# Substitutions in a nanobody against the potassium binding protein Kbp

The target was Kbp, a bacterial potassium binding protein. The site comprised a helical surface and a neighbouring loop and strand, and the binder was a 112-residue nanobody (VHH). All structures and binding effects described here were predicted by computation, and none was measured.

Target sequence: MSLFSFIRDAGEKLFKKPDATATAQAPAPAAAAPSAPAASQRESVDVLNARAGDAIEAYVAQQNLGIQALDVKYDGATETATISGNAPSQEAAEKAVLCCGNVAHVSKVDNRLTVPQAAETAQFHDVAKGDTLSAIAKKYYGDANKYNAIFEANRPMLSHPDKIYPGQKLRIPKLT

Starting nanobody: EVQLVESGGGLVQAGGSLRLSCVASGIDLDYTKNAWYRQPPGNERDWVATISPFGTRYADSVKGRFTVSRDNAKNTLYLQMNSLEPEDTATYYCWDKYSDIWGQGTLVTVSS

Predicted structure:
């Protein structure tokens, strides 16, 4: 019955959907863990971790960040996602880490991505109840009017500047 | 025991085509992620293509020329390589994420 508890698709499984009827069709979870029939290879913690890692990886791939050789491994015991591959820029690598970190049941991201040129790293903010991008921009930049810089730094994962949720992580870029 | 065996490599002229096969035993490819990698002479392995239940992805250097597919009835992974260039010369390996097993590799040589 509850569509929220078992849906683990690449695009949506790990953000809350408080109203299961809000989507005209639930996105089909192509690799939903319940459908994996590991009968020929004993069901084990390793198999379940591999499926979770693959689901997180598919979600990252859907963001079209240009990461080559993308791979995500997951360890359920530590709730750690390990992400590897070749990102085209520091920004792309940070967005990929952000995607992993916003997944439910991911408490830590072990970033193994390479970038061709290291650049200054961004700060990250955990969204609290009542936060808006404008309030966050005031906190980090002293200027609420710079909220669009935060929005763009979190696209395409953010679809609209007003649609942020408590528990979500946001990338806060350094202004130039 | 999981084994992956590549075949189909050889010498081909630039602009030609080749189809590589990777036969799996000891694992069912239906529910895993597989990839093709290649190792040019004297270089590290480079990612080429990935296939999983979520779809296919390709390195930019091969996009539009190479196609990865699976035949689940034959438990076989394929790489169709078209419009080959001398830069495609490498030993090609298949990989299975589930078992973290690699095949032995098959050499592809593209002459100019």
């Amino acid at each position: 019955m509850s569509l929220f508890s078992f849906i683990r698709d690449a695009g949506e499984k790990l953000f809350k959907k408080p109203d299961a009827t809000a989507t005209a069709q639930a996105p089909a979870p192509a690799a939903a863990a319940p459908s994996a029939p590991a009968a020929s290879q004993r069901e084990s913690v390793d198999v379940l971790n591999a499926r979770a890692g693959d689901a997180i990886e598919a979600y990252v791939a859907q963001q079209n960040l240009g990461i080559q050789a993308l791979d995500v491994k997951y360890d359920g015991a530590t709730e750690t996602a390990t992400i590897s591959g070749n990102a085209p820029s520091q920004e792309a690598a940070e967005k990929a880490v952000l995607c992993c970190g916003n997944v439910a049941h991911v408490s830590k991201v072990d970033n193994r991505l390479t970038v061709p040129q290291a650049a200054e790293t961004a700060q990250f903010h955990d969204v609290a109840k009542g936060d808006t991008l404008s309030a966050i921009a005031k906190k980090y930049y002293g200027d609420a009017n710079k909220y669009n810089a935060i929005f763009e730094a979190n696209r395409p994962m953010l679809s609209h500047p007003d649609k942020i949720y408590p528990g979500q992580k946001l990338r806060i870029p350094k202004l130039t | 025991e999981v084994q992956l065996v590549e075949s189909g490599g050889g010498l081909v002229q630039a602009g030609g085509s080749l189809r590589l096969s990777c036969v799996a035993s000891g694992i069912d490819l239906d529910y895993t992620k597989n990839a093709w990698y290649r190792q040019p002479p004297g270089n590290e392995r480079d990612w080429v293509a990935t296939i999983s239940p979520f779809g296919t992805r390709y390195a930019d250097s091969v996009k539009g020329r190479f196609t990865v597919s699976r035949d689940n009835a034959k438990n076989t992974l394929y790489l169709q390589m078209n419009s080959l260039e001398p830069e495609d010369t490498a030993t090609y390996y298949c990989w299975d994420k589930y078992s973290d097993i690699w095949g032995q590799g098959t050499l592809v040589t593209v002459s100019s």

Residues are numbered sequentially along each chain, not by an antibody scheme. On Kbp, the helical part of the site lay between Gln41 and Ala61, the loop ran from Gln68 to Leu70, and the strand from Asp71 to Lys73. Each round tested a variant against the baseline, the best design up to that point. The first baseline was the starting nanobody, which could not be placed on the target with confidence.

Round 1. With I27M+F54I, the predicted interaction with the target suffered. The substitutions put a flexible methionine in CDR1 and replaced an aromatic ring in CDR2 with a branched aliphatic group. Neither design had a reliable binding orientation, so no contact could explain the decline, and it could not be assigned to either substitution. Both were discarded.

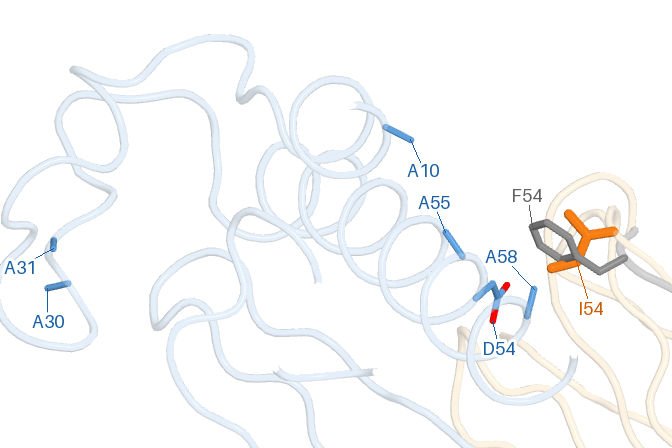
The F54I substitution near target Asp54, Ala55 and Ala58, with the old side chain gray, the new one orange and target residues blue. The close-ups each come from a single predicted structure, whose polar contacts are dashed; some don't hold up in repeat predictions, and the text doesn't count them.

Round 2. The D28L variant was compared with the baseline, and its predicted binding was judged better. The model now placed the nanobody on Kbp, although Leu28, in CDR1, made no consistent contact with it. Removing a negative charge may have eased the approach to a site with several acidic residues, or altered the shape of the loop, but the contacts did not establish a cause. D28L entered the baseline.

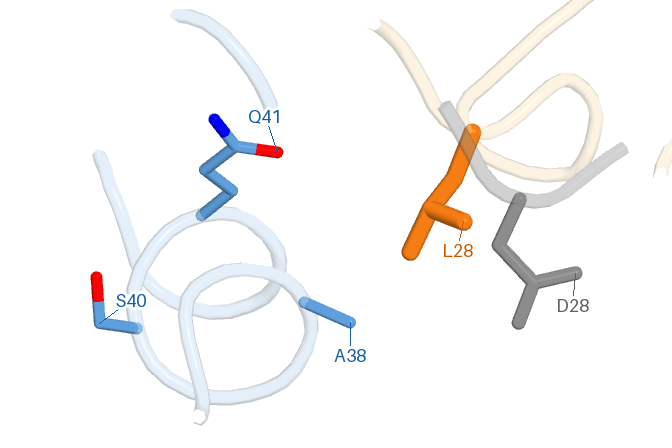
The D28L substitution with target Ala38, Ser40 and Gln41.

Round 3. The binder with T32S was a far weaker predicted hit than the baseline. Thr32, in CDR1, had only grazed target Ala50 and Asp54, yet with serine there the complex could no longer be modelled reliably. Serine keeps the hydroxyl of threonine and lacks its methyl group, which suggested that the branched shape helped to seat the loop against the helix. Thr32 was retained.

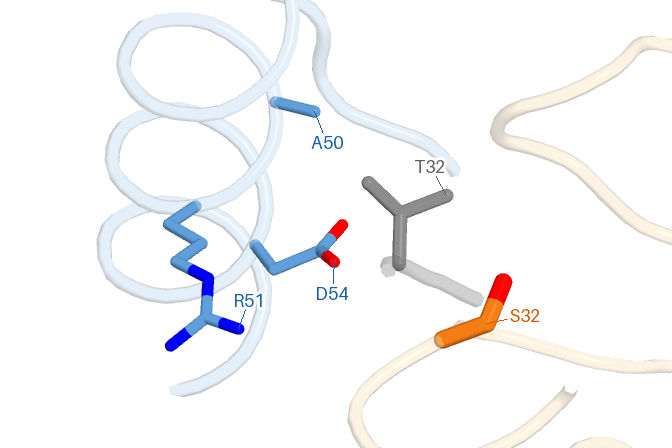
The T32S substitution with target Ala50, Arg51 and Asp54.

Round 4. When Y98V was introduced into CDR3, predicted binding improved. Tyr98 had packed against target Asp46 and Val47, whereas the smaller valine rested on Val47 alone. Elsewhere, binder Ile27 gained a contact with target Gln41. A compact aliphatic group may have suited the nonpolar Val47 better than a bulky phenol did, even though it reached less of the target. Y98V was carried forward.

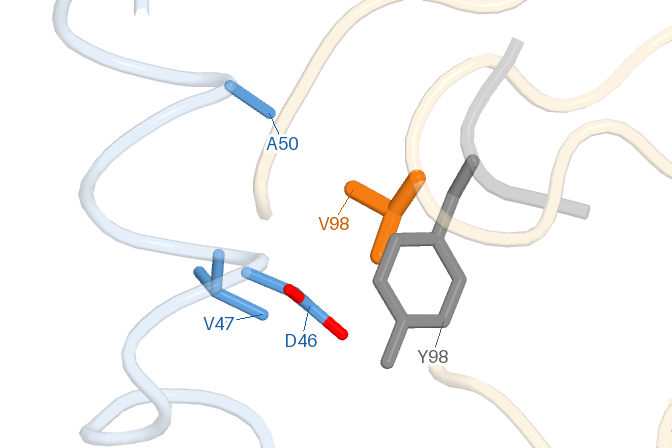
The Y98V substitution with target Asp46, Val47 and Ala50.

Round 5. With Y31L+V98L included, the binder was expected to outbind the baseline. In CDR1, Leu31 packed on target Gln41 and Arg42, as the tyrosine had. Leu98 kept the contact with Val47 and extended to Asp46, while binder Ile27 lost its contact with Gln41. Leucine plausibly offered more reach than valine without the rigid ring of tyrosine, but the two substitutions were tested together and neither could be credited alone. Both joined the baseline.

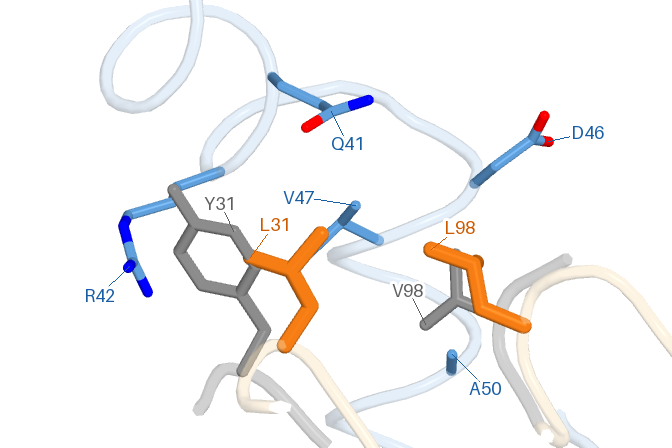
The Y31L+V98L substitutions with target Gln41, Arg42, Asp46, Val47 and Ala50.

Round 6. Following T32Y+K33H, the nanobody was predicted to bind much more weakly. In the baseline, Thr32 packed on target Ala50. Its CDR1 neighbour Lys33 formed salt bridges with target Glu57 and Asp71, packed along Glu57, and donated a hydrogen bond to the backbone of Leu70, while its own backbone bonded to Asp54. The variant had no dependable position on the target. Histidine is shorter than lysine and mostly uncharged at neutral pH, and tyrosine is much larger than threonine, so either could have been responsible. The pair was rejected.

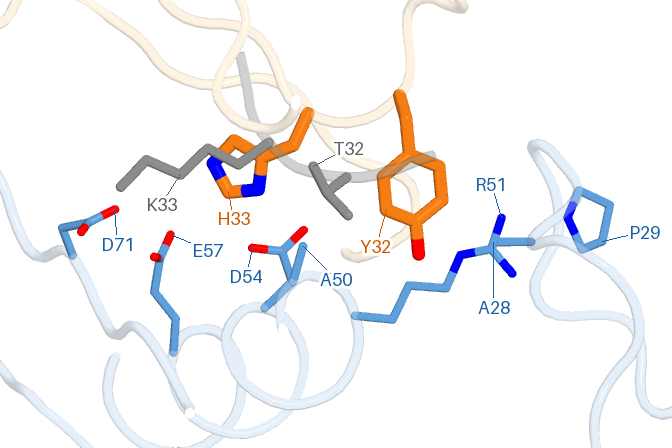
The T32Y+K33H substitutions with target Ala50, Arg51, Asp54, Glu57 and Asp71.

Round 7. The modelled interaction between the target and the L98R variant was poorer. Leu98 had packed on target Asp46 and Val47; arginine kept only Val47 and formed no salt bridge with the nearby aspartate. Binder Lys97 gained packing against target Asp71, but the salt bridge between binder Asp30 and target Arg42 disappeared. Position 98 appeared to benefit more from nonpolar fit than from a charge opposite to that of Asp46. Leu98 stayed.

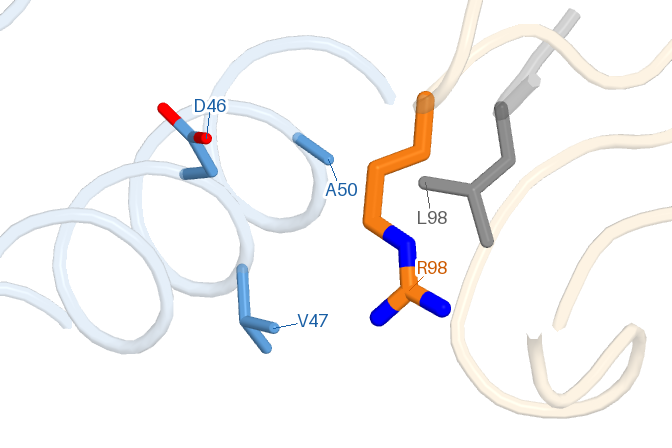
The L98R substitution with target Asp46, Val47 and Ala50.

Round 8. Set against the baseline, the P53D variant was judged the better binder in the predictions. Pro53, in CDR2, had brushed target Asp54, and the new aspartate lay in similarly light contact with Arg51. A carboxylate near that arginine could have been electrostatically favorable, and removing proline could have relaxed the loop. No salt bridge was seen, however, so both explanations remained tentative. P53D was adopted.

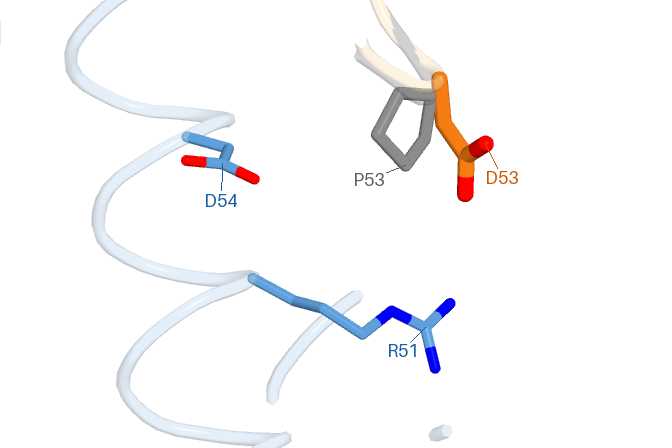
The P53D substitution with target Arg51 and Asp54.

Round 9. The binder carrying T32R was a weaker hit than the baseline in the computed comparison. By this stage Thr32 formed a hydrogen bond with target Asp54. Arginine might have paired with that acid, but it found no stable partner and the nanobody shifted on the target. Binder Leu31 lost its packing on Arg42, Lys33 its backbone bond to Asp54, and Leu98 its packing on Val47. The long side chain probably could not fit where threonine had sat, and it was not kept.

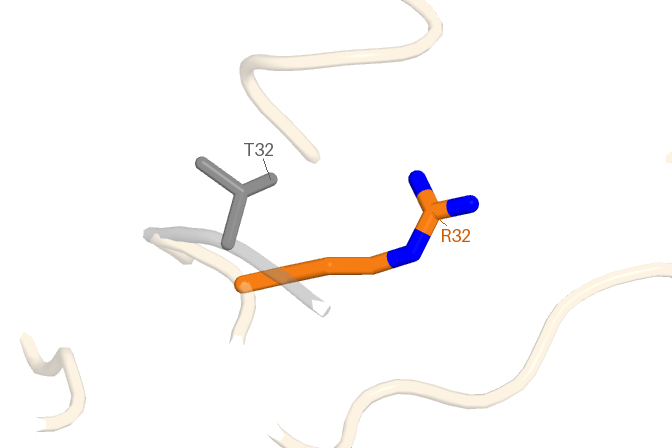
The T32R substitution, with the old binder laid onto the new pose and no target residue close enough to be drawn.

Round 10. When F54P was introduced into the baseline, modelled binding declined. The binder's Phe54 had lain across Asp54, Ala55 and Ala58 of the target helix, whereas proline reached only Ala58. A new backbone hydrogen bond from binder Leu28 to target Gln41 did not make up the difference. Alanines leave a low, nonpolar patch on a helix, and the broad aromatic ring probably covered it better than proline could. Phe54 remained.

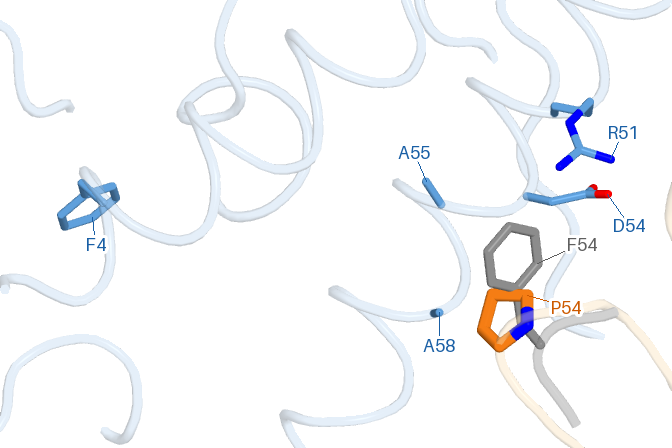
The F54P substitution with target Arg51, Asp54, Ala55 and Ala58.

Round 11. With K33R+L98P present, the binder was expected to fall far short of the baseline. No trustworthy arrangement of the complex emerged, leaving no counterpart to the polar network of Lys33 or the packing of Leu98 on target Asp46 and Val47. Arginine preserved the charge but changed its geometry, and proline shortened the side chain and constrained the CDR3 backbone. This round could not separate the two effects, and the baseline was unchanged.

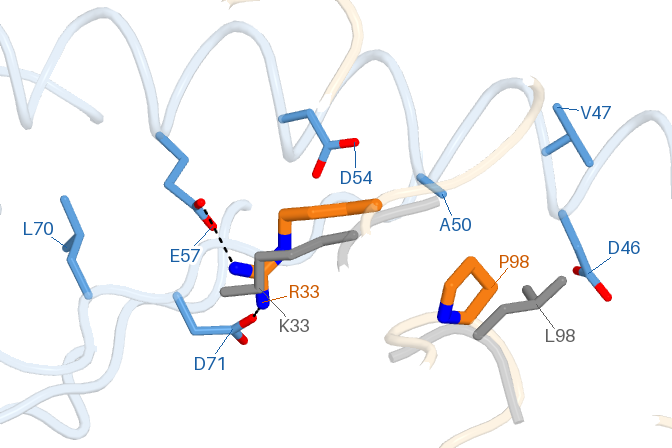
The K33R+L98P substitutions with target Asp46, Val47, Asp54, Glu57, Leu70 and Asp71.

Round 12. Following K33E, the nanobody bound far more weakly in the prediction, and its placement became uncertain. The substitution reversed the charge of a residue that had bridged target Glu57 and Asp71. Glutamate would be repelled by both and could not donate the side-chain hydrogen bond to the Leu70 backbone, which offered a likely explanation. Lys33 was retained.

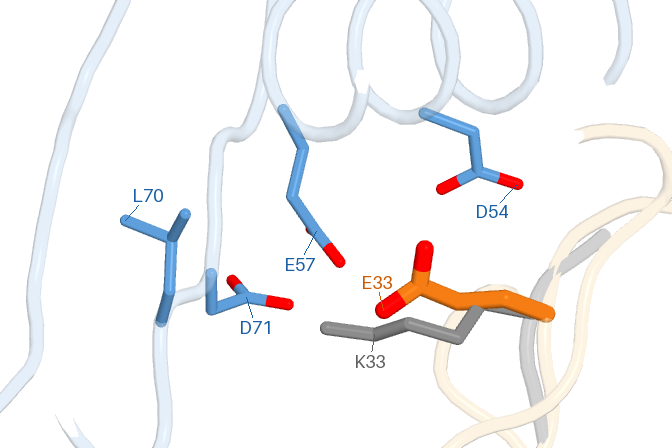
The K33E variant laid onto the earlier design's pose, with target Asp54, Glu57, Leu70 and Asp71.

Round 13. The predicted interaction between the target and the L98E variant weakened. Glu98 still packed on target Val47, but it placed a negative charge close to Asp46, against which leucine had packed. Binder Thr32 also exchanged its hydrogen bond with Asp54 for packing on Ala50. Repulsion probably contributed, although the decline with arginine in round 7 suggested that this position disfavored charge of either sign. L98E was discarded.

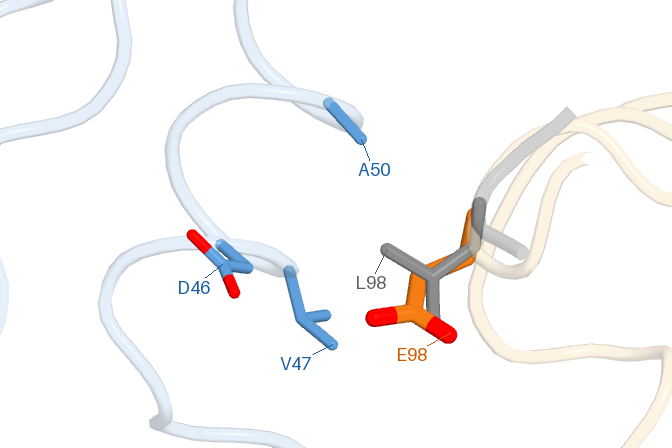
The L98E substitution with target Asp46, Val47 and Ala50.

Round 14. The T32W variant was assessed against the baseline, and its computed binding was judged far worse. Tryptophan packed on target Val47 but gave up the hydrogen bond that threonine had made with Asp54. Size alone could not account for the results at position 32, since the smaller serine had also fared badly. The position seemed to require the particular combination of a short, branched side chain and a hydroxyl, and Thr32 was kept.

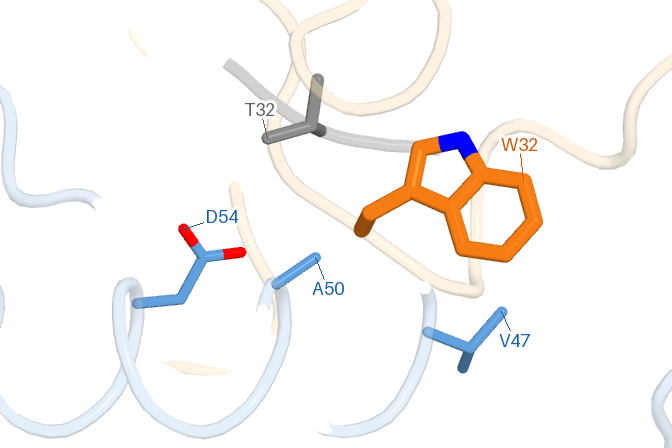
The T32W substitution with target Val47, Ala50 and Asp54.

Round 15. The binder with K33R alone was a much weaker predicted hit than the baseline. Arginine preserved both salt bridges, the packing on target Glu57 and the backbone bond to Asp54, but lost the hydrogen bond to the backbone of Leu70. Positive charge was therefore not sufficient. The compact ammonium group of lysine probably met all three partners in a way that the wide, flat guanidinium could not. This substitution could also have accounted for much of the decline in round 11, and it was rejected.

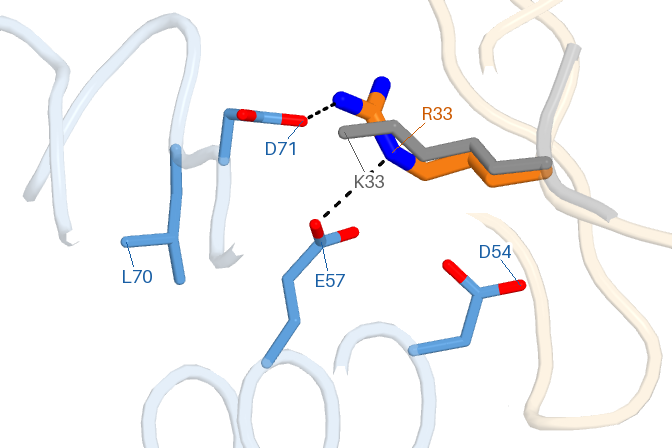
The K33R substitution with target Asp54, Glu57, Leu70 and Asp71.

The best design overall was the one obtained in round 8, which differed from the start by D28L+Y31L+P53D+Y98L. Its predicted binding was far better than that of the starting nanobody, and its interface was modelled with confidence.

Final nanobody: EVQLVESGGGLVQAGGSLRLSCVASGILLDLTKNAWYRQPPGNERDWVATISDFGTRYADSVKGRFTVSRDNAKNTLYLQMNSLEPEDTATYYCWDKLSDIWGQGTLVTVSS

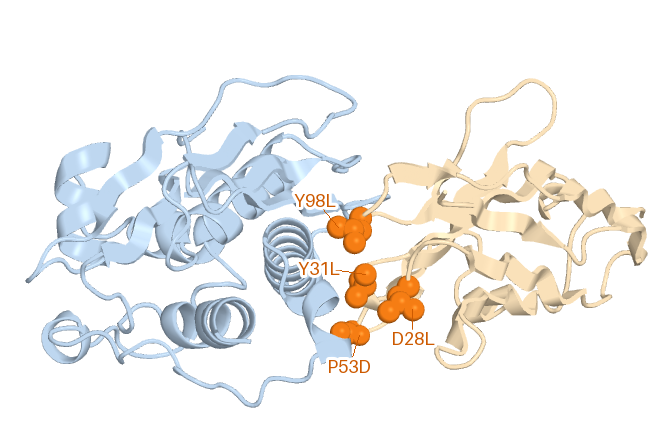
The final complex, with the target pale blue, the binder pale orange and the side chains that differ from the start shown as orange spheres.

The predictions favored a binder that answered the acidic cluster of Kbp (Asp54, Glu57 and Asp71) with precisely placed positive groups. Binder position 33 called for lysine, which reached Glu57, Asp71 and the Leu70 backbone together, and position 32 for threonine, hydrogen bonded to Asp54. In the final model, binder Lys97 formed salt bridges with all three acids and bonded to the Val72 backbone. Binder Arg57 paired with Glu57, packed on Ala61 and bonded to the Leu70 backbone, while Asp30 paired with target Arg42. These last three binder residues were never varied, so their importance was inferred from contacts alone.

Around this polar centre, the models favored nonpolar packing: Phe54 over target Ala55 and Ala58, Leu98 on Asp46 and Val47, and Leu31 on Arg42 and Val47, with the untested framework Trp47 against Gln68 and Ala69. Leucine at 28 and aspartate at 53 also helped in the predictions, for less evident reasons. The changes to avoid were a charge of either sign at 98, proline in place of the aromatic ring at 54, and replacement of Thr32 or Lys33, even by their closest chemical relatives.